# Reading a nanobody interface on a CinA domain

A glutamate on a helix of the target, the CinA C-terminal domain-containing protein from Exobasidiales, marks this binding site: the backbone of the starting nanobody's CDR2 loop hydrogen-bonds to it. All structures and outcomes here are computed predictions, and none has been checked by experiment.

Target sequence: MSYPTPELQPLLEEIGSLLNETGQTLAIAESTTGGLLSAALLSVNGAAGWYKGGAVLYTLDARSEYAGWTKEDVENYRGPTEGVASTLANGVKKRLNATLCIGEAGIAGPMSPSRRLPPGLTCLAIARDDGPPITKTVMTGVRDRIVNMHAFTEEALKLLHETLTKMKQGNAKL

Starting nanobody: QVQLQESGGGLVQAGGSLRLSCAASGSTISNLIVGWYRQAPGKQREFVAISLLFYKFDAGSVKGRFTISRDNAKNTVYLQMNSLEPEDTAVYYCNVREGVDQYWGQGTQVTVSA

Structure prediction before any mutation:
């Protein structure tokens, strides 16, 4: 199978192992990754034990229906930010009763709504029970839509792995 | 804080091959997006190849002729260039990205003669 690639599989298996070890459950609130993030995670044997569900929130309608965005959220939307990614993650996390949720909001390209919001920009968040969302902004520097969809997925998985690793290290100090 | 040094450029006849190297120092690049770009005289710098953490992509103009790779033990990125054409003549730059930060090398000249 071509997705996920063999190179990605060790990271995905370690994420699954860390989710089991930390007792975390995971929901996905992705937008420009288009389902690649959920597909990668669901390739892991035993995902039923920790995967709570996901939504592809590419459109404002989907954010209202699946992530709990209000009319004010829609009216105030001005493109991807870490705040936007956080609200998507929090909304889906709450609706699926997960302990963690990845939120992703970006611009894959090749077109963008403004020079301030270039292709290759994404904002990531991990919503969690024990603090504010962990956030990151990524700029890939390329305009290619497919390259960017993959880059955003990889950066989201990397951020999740880092977060879970820190959670495990905190538990080990007990 | 990442410093990059390209090497391996030079003069080659059309149809030939070169391998460019980009040695990184100051930080490990194994978990970073890396790429190759080129700039011909009088033209804007253009994308050639990119290595994501787990996927690789190349530009349509070099499709199938150039291959990006890494050696994480040596903290080094490569560009294998095959079936070179005079239109590939350019300065080739290595690029590394982390989050919103980017780092560039000095460039290495590749000249392809007819």
């Amino acid at each position: 199978m071509s997705y996920p690639t063999p190179e990605l599989q060790p990271l995905l298996e370690e994420i699954g192992s860390l989710l089991n070890e930390t007792g975390q459950t995971l929901a996905i609130a992705e937008s420009t990754t288009g389902g690649l993030l959920s597909a990668a995670l669901l390739s892991v044997n035993g995902a039923a034990g920790w995967y709570k569900g996901g939504a592809v929130l590419y459109t404002l309608d989907a954010r209202s229906e699946y992530a709990g965005w209000t009319k004010e959220d829609v009216e105030n939307y001005r493109g991807p930010t870490e705040g936007v990614a956080s609200t998507l993650a929090n909304g889906v996390k709450k609706r699926l009763n997960a302990t963690l949720c990845i939120g992703e909001a970006g611009i894959a390209g090749p077109m963008s709504p403004s020079r301030r919001l270039p292709p290759g920009l994404t904002c990531l968040a991990i919503a969690r029970d024990d603090g504010p969302p962990i956030t990151k902004t990524v700029m890939t520097g390329v305009r290619d839509r497919i390259v960017n969809m993959h880059a955003f997925t990889e950066e989201a998985l990397k951020l999740l792995h880092e977060t879970l690793t820190k959670m495990k290290q905190g538990n080990a100090k007990l | 804080q990442v410093q990059l040094q390209e090497s391996g450029g030079g003069l080659v006849q059309a149809g030939g091959s070169l391998r460019l190297s980009c040695a990184a120092s100051g930080s490990t690049i194994s978990n970073l997006i890396v790429g190759w770009y080129r700039q011909a005289p009088g033209k804007q710098r253009e994308f050639v190849a990119i290595s994501l953490l787990f996927y690789k992509f190349d530009a349509g103009s070099v499709k199938g002729r150039f291959t990006i790779s890494r050696d994480n033990a040596k903290n080094t990125v490569y560009l294998q260039m095959n079936s070179l054409e005079p239109e590939d003549t350019a300065v080739y730059y290595c690029n590394v990205r982390e989050g919103v930060d980017q780092y560039w090398g000095q460039g290495t000249q590749v000249t392809v003669s007819a």

Numbering runs sequentially along each chain, without an antibody scheme. The glutamate is target E154. Around it, binder residues 52 to 57 lie against a largely helical surface that includes target L8, L11, H150, A151 and K158. The binder's CDR3 meets a target strand at T137 and M139. The starting nanobody is the current lead until a mutant improves on it.

## CDR2 around the glutamate

Q: Is the F54W+R97P mutant predicted to be less sticky toward the target than the current lead?

A: Yes, it is predicted to be less sticky, and is set aside. Binder W54 keeps phenylalanine's contacts with target E7, L8, L11 and E154. In CDR3, proline cannot donate arginine's hydrogen bond to the target T140 backbone, and V100 leaves target M139, though binder Q102 gains a bond to the M139 backbone. The CDR3 changes may be responsible, but neither mutation is isolated.

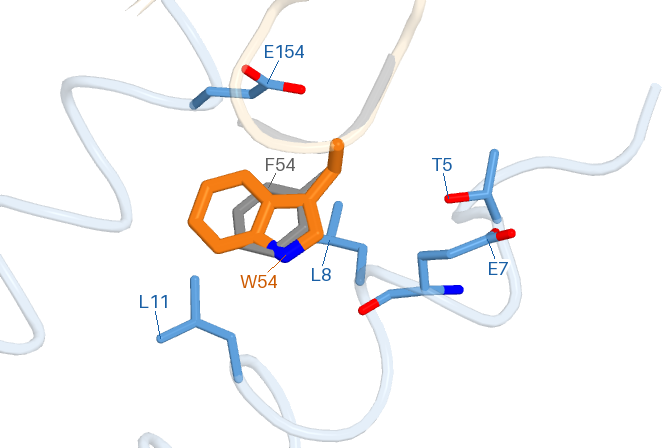
F54W beside target T5, E7, L8, L11 and E154, with the old side chain gray, the new one orange and target residues blue. Each close-up shows one of several predicted models, with close polar atoms joined by dashes; a bond that most other predictions lack is treated as absent in the text.

Q: Would L53T bind more weakly than the current lead, or more strongly?

A: Much more strongly, by prediction, and it becomes the current lead. Leucine rests against target E154 and K158. Threonine keeps the backbone bond to E154 and adds a hydrogen bond to K158, while binder F54 gains contact with K158 and binder Y55 leaves target Y3. A small hydroxyl-bearing side chain probably suits this charged spot better than a hydrocarbon.

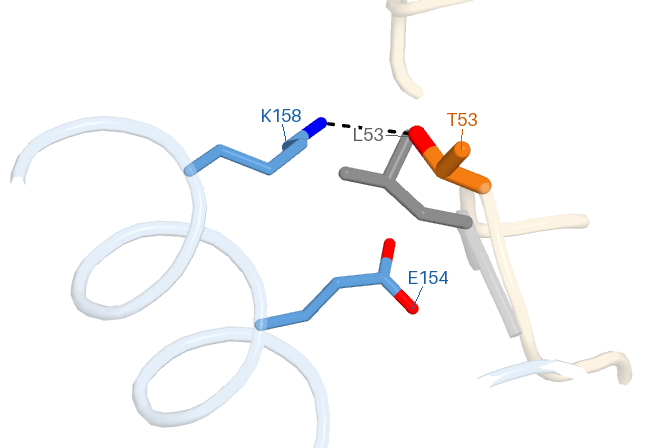
L53T with target E154 and K158.

Q: True or false: relative to the current lead, L52G would favor binding.

A: False; it is predicted to disfavor binding, so leucine stays. Binder L52 covers target H150, A151 and E154, whereas glycine only grazes E154. Binder F54 also loses target K158, and binder Y55 shifts from target H150 to A151. Removing the side chain likely leaves a gap and loosens the loop.

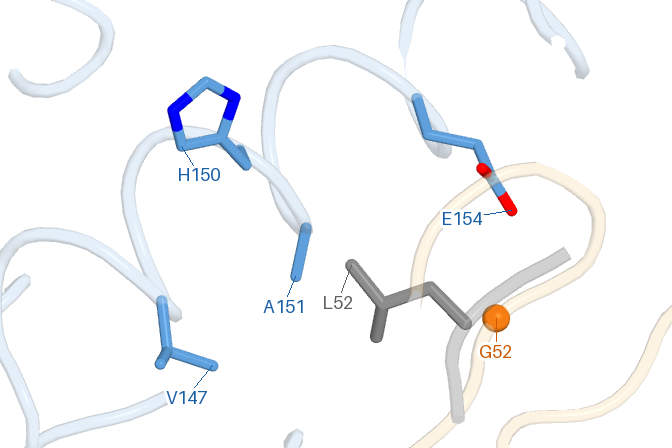
L52G with target V147, H150, A151 and E154.

## The strand and the helical face

Q: Does V100L make the binder less sticky than the current lead in the model?

A: No, it is predicted to be about equally sticky, and the lead stands. In CDR3, valine touches target T137 and M139. Leucine keeps only T137, but binder R97 picks up M139, which may even out the exchange.

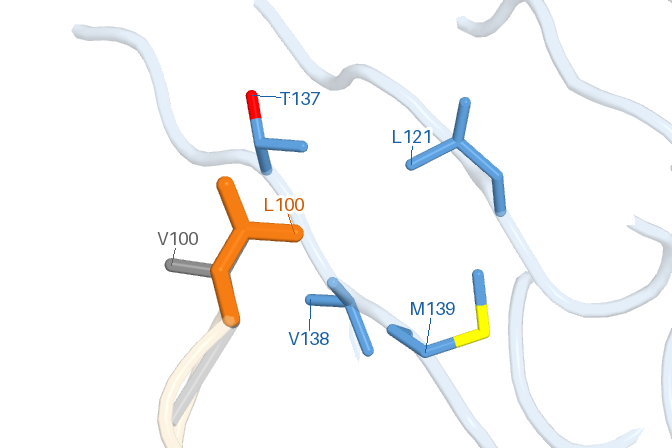
V100L with target L121, T137, V138 and M139.

Q: Would Y55K+V100I weaken or strengthen the current lead's binding?

A: Probably neither; predicted binding is roughly equal, and neither mutation is kept. Binder K55 gives up tyrosine's contacts with target T5 and L8, but still reaches H150 and makes a backbone bond to E154. Binder I100 retains valine's partners, and binder T53 settles against target K158. Gains and losses may cancel.

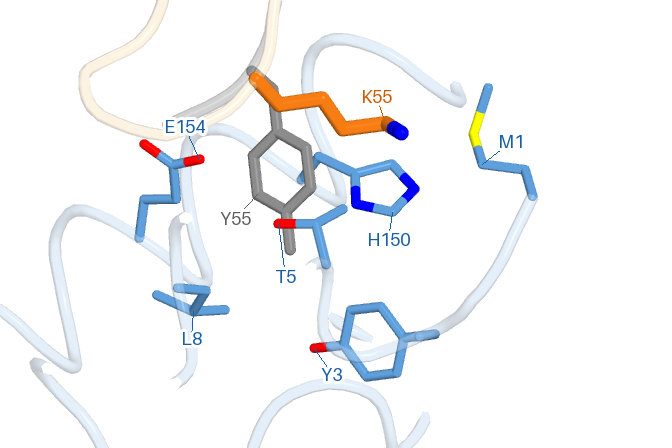
Y55K with target M1, Y3, T5, L8, H150 and E154.

Q: True or false: I50L+L52I would improve on the current lead's binding.

A: False; computed binding is far weaker, and the pair is dropped. Binder position 50 touches target V142 either way, while position 52 keeps target A151 and E154 but loses H150. Isoleucine branches closer to the backbone and may fit poorly here, though this modest contact change hardly explains so large a loss, and either mutation could contribute.

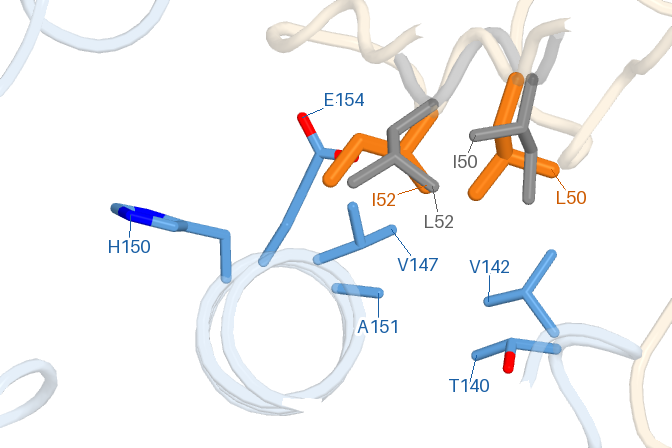
I50L+L52I with target T140, V142, V147, H150, A151 and E154.

Q: With L52W+Y55G, is the binder expected to be less sticky than the current lead?

A: Yes, far less sticky in the prediction, so the lead is unchanged. In the lead, L52 lies against target H150, A151 and E154, and Y55 against target T5, L8 and H150. The mutant cannot be placed reliably, so its contacts are unknown. Crowding by tryptophan and loss of the tyrosine ring are both plausible causes.

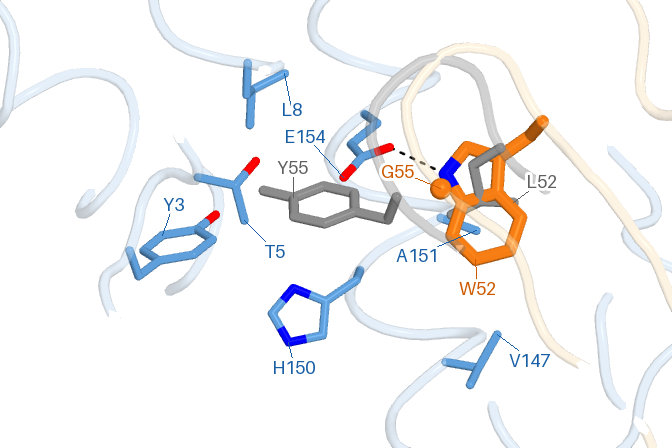
L52W+Y55G with target Y3, T5, L8, V147, H150, A151 and E154.

## The CDR1 and CDR3 contacts

Q: Would the N31D mutant hold the target more loosely than the current lead, or more tightly?

A: Probably neither; the two are modelled as about equal, and asparagine stays. This CDR1 position bonds to target K158 through its backbone in both cases. That may be why adding a negative charge near the lysine brings no evident benefit.

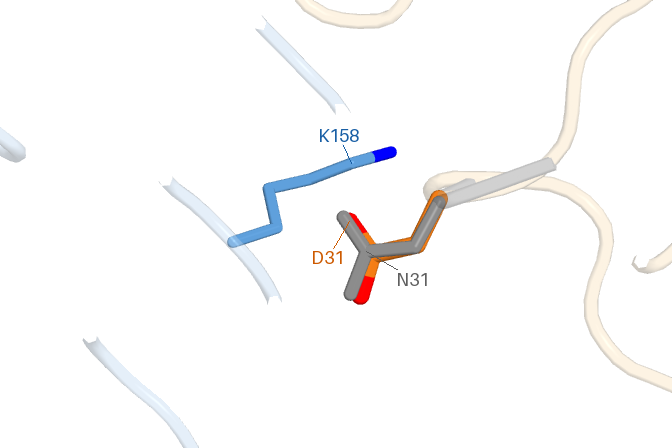
N31D with target K158.

Q: True or false: compared with the current lead, V100Y would favor binding.

A: False; it is predicted to disfavor binding strongly, and is discarded. Tyrosine still touches target T137 and M139, but the bond between the backbones of binder G99 and target M139 disappears, as does the contact of binder L52 with target H150. The bulky ring may push CDR3 off the strand, where smaller aliphatic side chains fit.

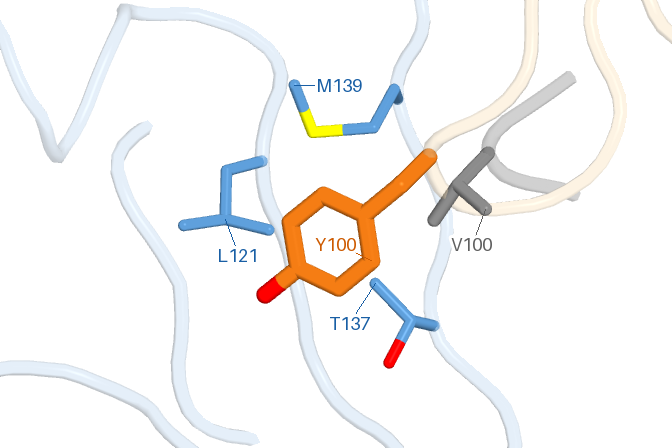
V100Y with target L121, T137 and M139.

## The helices and the neighboring target loop

Q: Does Y55L leave the binder less sticky than the current lead, as modelled?

A: No, it is predicted to be stickier, and joins L53T in the current lead. Leucine gives up tyrosine's contact with target T5, keeps L8 and H150, and adds both packing and a backbone bond with E154. Binder T53 also comes to rest against target K158. The more compact hydrophobic side chain may let CDR2 sit closer to the helix.

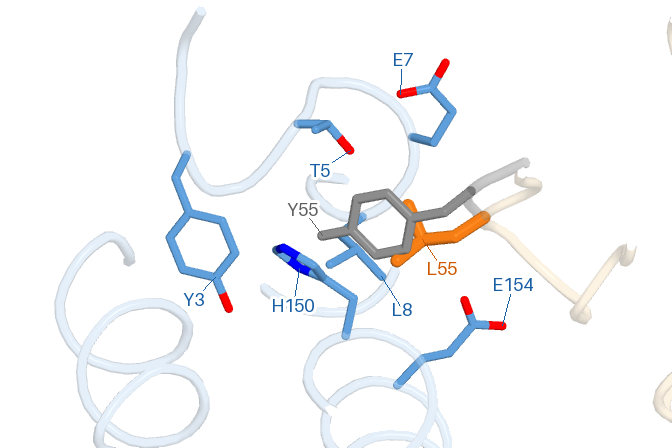
Y55L with target Y3, T5, E7, L8, H150 and E154.

Q: Would L52H give weaker or stronger binding than the current lead?

A: Far weaker, the prediction says, and it is not kept. Binder L52 sits against target A151 and E154, while the histidine mutant yields no dependable bound arrangement. A rigid, polar ring is probably a poor substitute for leucine over the small, nonpolar alanine.

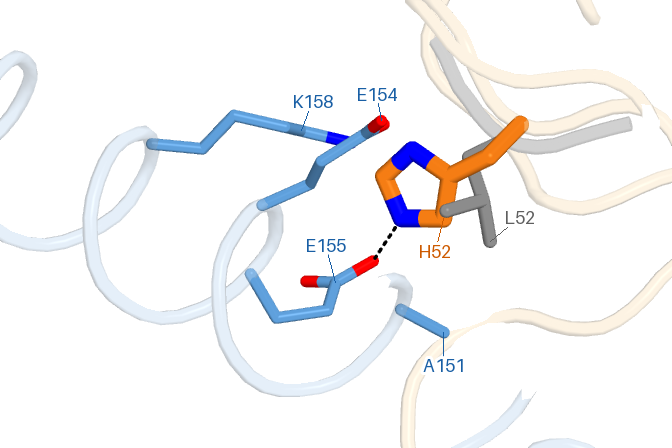
L52H with target A151, E154, E155 and K158.

Q: True or false: R97I would help the current lead bind.

A: False; it is expected to weaken binding, so arginine remains. In the lead, this CDR3 residue lies along target T140 and G141. Isoleucine only brushes target M139 and T140, although binder N31 gains packing against target K158. The shorter side chain seems unable to span the distance to the target loop.

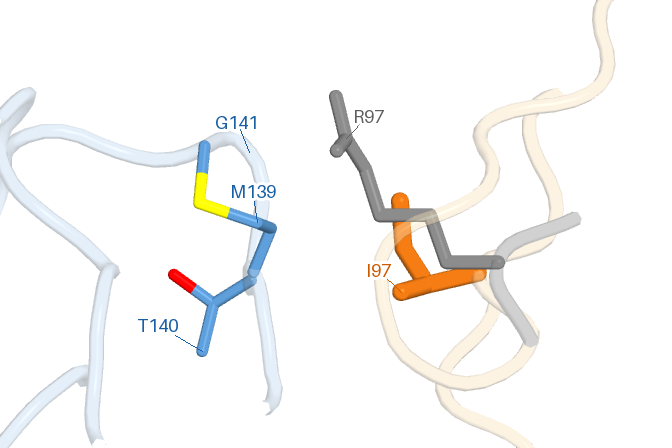
R97I with target M139, T140 and G141.

Q: Is the L55V mutant computed to be less sticky than the current lead?

A: Yes, it is computed to be much less sticky, and leucine stays. Valine preserves the backbone bond to target E154 but loses the packing against L8, H150 and E154. A new contact between binder I50 and target V147 does not make up for it. Reach probably matters, since tyrosine, lysine and leucine all extend to target H150.

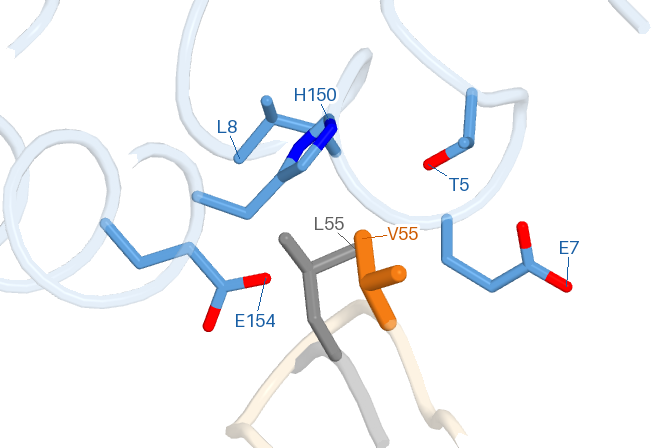
L55V with target T5, E7, L8, H150 and E154.

## CDR2 beside the target lysine

Q: Would T53I bind less strongly than the current lead, or more?

A: Much less strongly, by prediction, so threonine is retained. Isoleucine keeps the backbone bond to target E154 and still touches K158, but cannot hydrogen-bond to it. Binder F54 loses target K158 and binder I33 loses target T140, while binder R97 gains a bond to the target M139 backbone. With both leucine and isoleucine trailing threonine, the hydroxyl is the likely advantage.

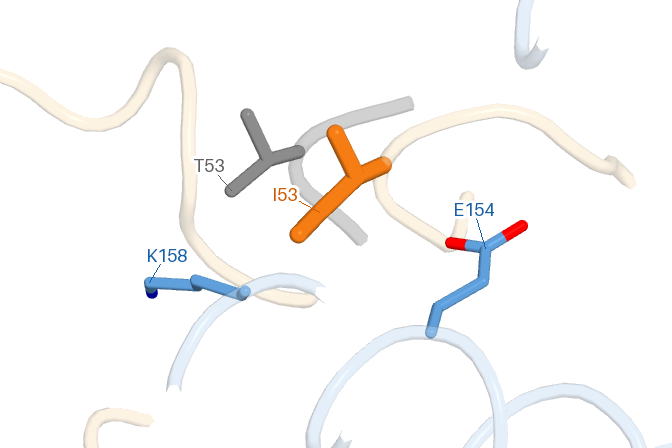
T53I with target E154 and K158.

Q: True or false: relative to the current lead, F54Y+G99N would favor binding.

A: True; predicted binding improves, and both mutations enter the current lead. Binder Y54 keeps phenylalanine's contacts with target L8, L11, E154 and K158 and also reaches E7, a polar neighbor that may suit its hydroxyl. Binder N99 preserves glycine's bond to the target M139 backbone. Because the mutations arrive together, neither can take the credit alone.

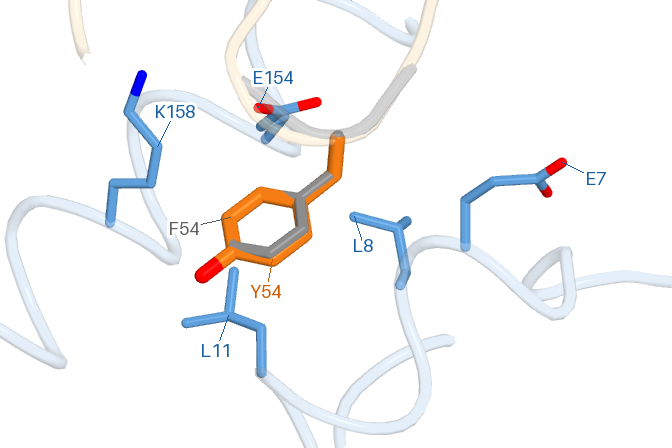
F54Y with target E7, L8, L11, E154 and K158.

Q: With L52H+Y54K, is the binder predicted to be less sticky than the current lead?

A: Yes, predicted binding falls sharply, and the lead stands. In the lead, L52 meets target A151, E154 and E155, and the Y54 ring spans target E7, L8, L11, E154 and K158. No trustworthy placement emerges for the mutant. L52H alone has the same effect in an earlier lead, so the lysine's share is unknown.

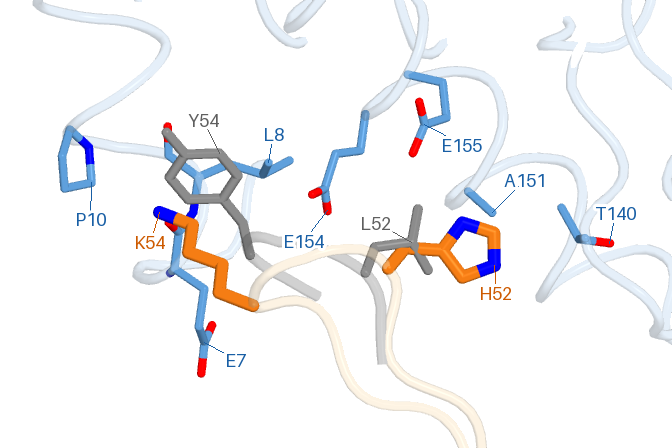
L52H+Y54K laid onto the earlier design's pose, with target E7, L8, P10, T140, A151, E154 and E155.

## The whole interface

The best design overall is L53T+F54Y+Y55L+G99N. It is predicted to bind far better than the starting nanobody, and its interface is modelled with confidence.

Final nanobody: QVQLQESGGGLVQAGGSLRLSCAASGSTISNLIVGWYRQAPGKQREFVAISLTYLKFDAGSVKGRFTISRDNAKNTVYLQMNSLEPEDTAVYYCNVRENVDQYWGQGTQVTVSA

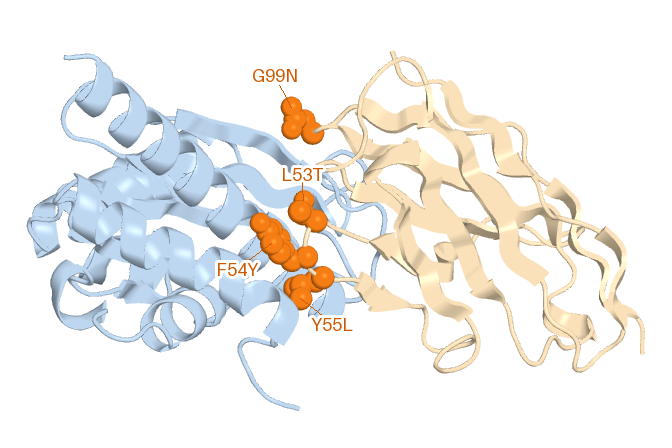
The whole final complex, with the target pale blue, the binder pale orange and side chains that differ from the start as orange spheres.

The predictions favor a binder whose CDR2 carries the interface, with the backbone at positions 53 to 55 bonded to target E154. They prefer leucine at binder position 52 over target A151, threonine at 53 to hydrogen-bond with target K158, and leucine at 55 to reach target L8 and H150. At binder position 54, an aromatic ring covers target L8 and L11, with tyrosine, tested alongside G99N, faring best.

In CDR3, the predictions favor a long arginine at 97 against the target loop, an intact backbone bond from 99 to target M139, and a modest aliphatic side chain at 100. They argue against glycine or histidine at binder position 52, a pure hydrocarbon at 53, a side chain as short as valine at 55, isoleucine at 97 and a bulky ring at 100.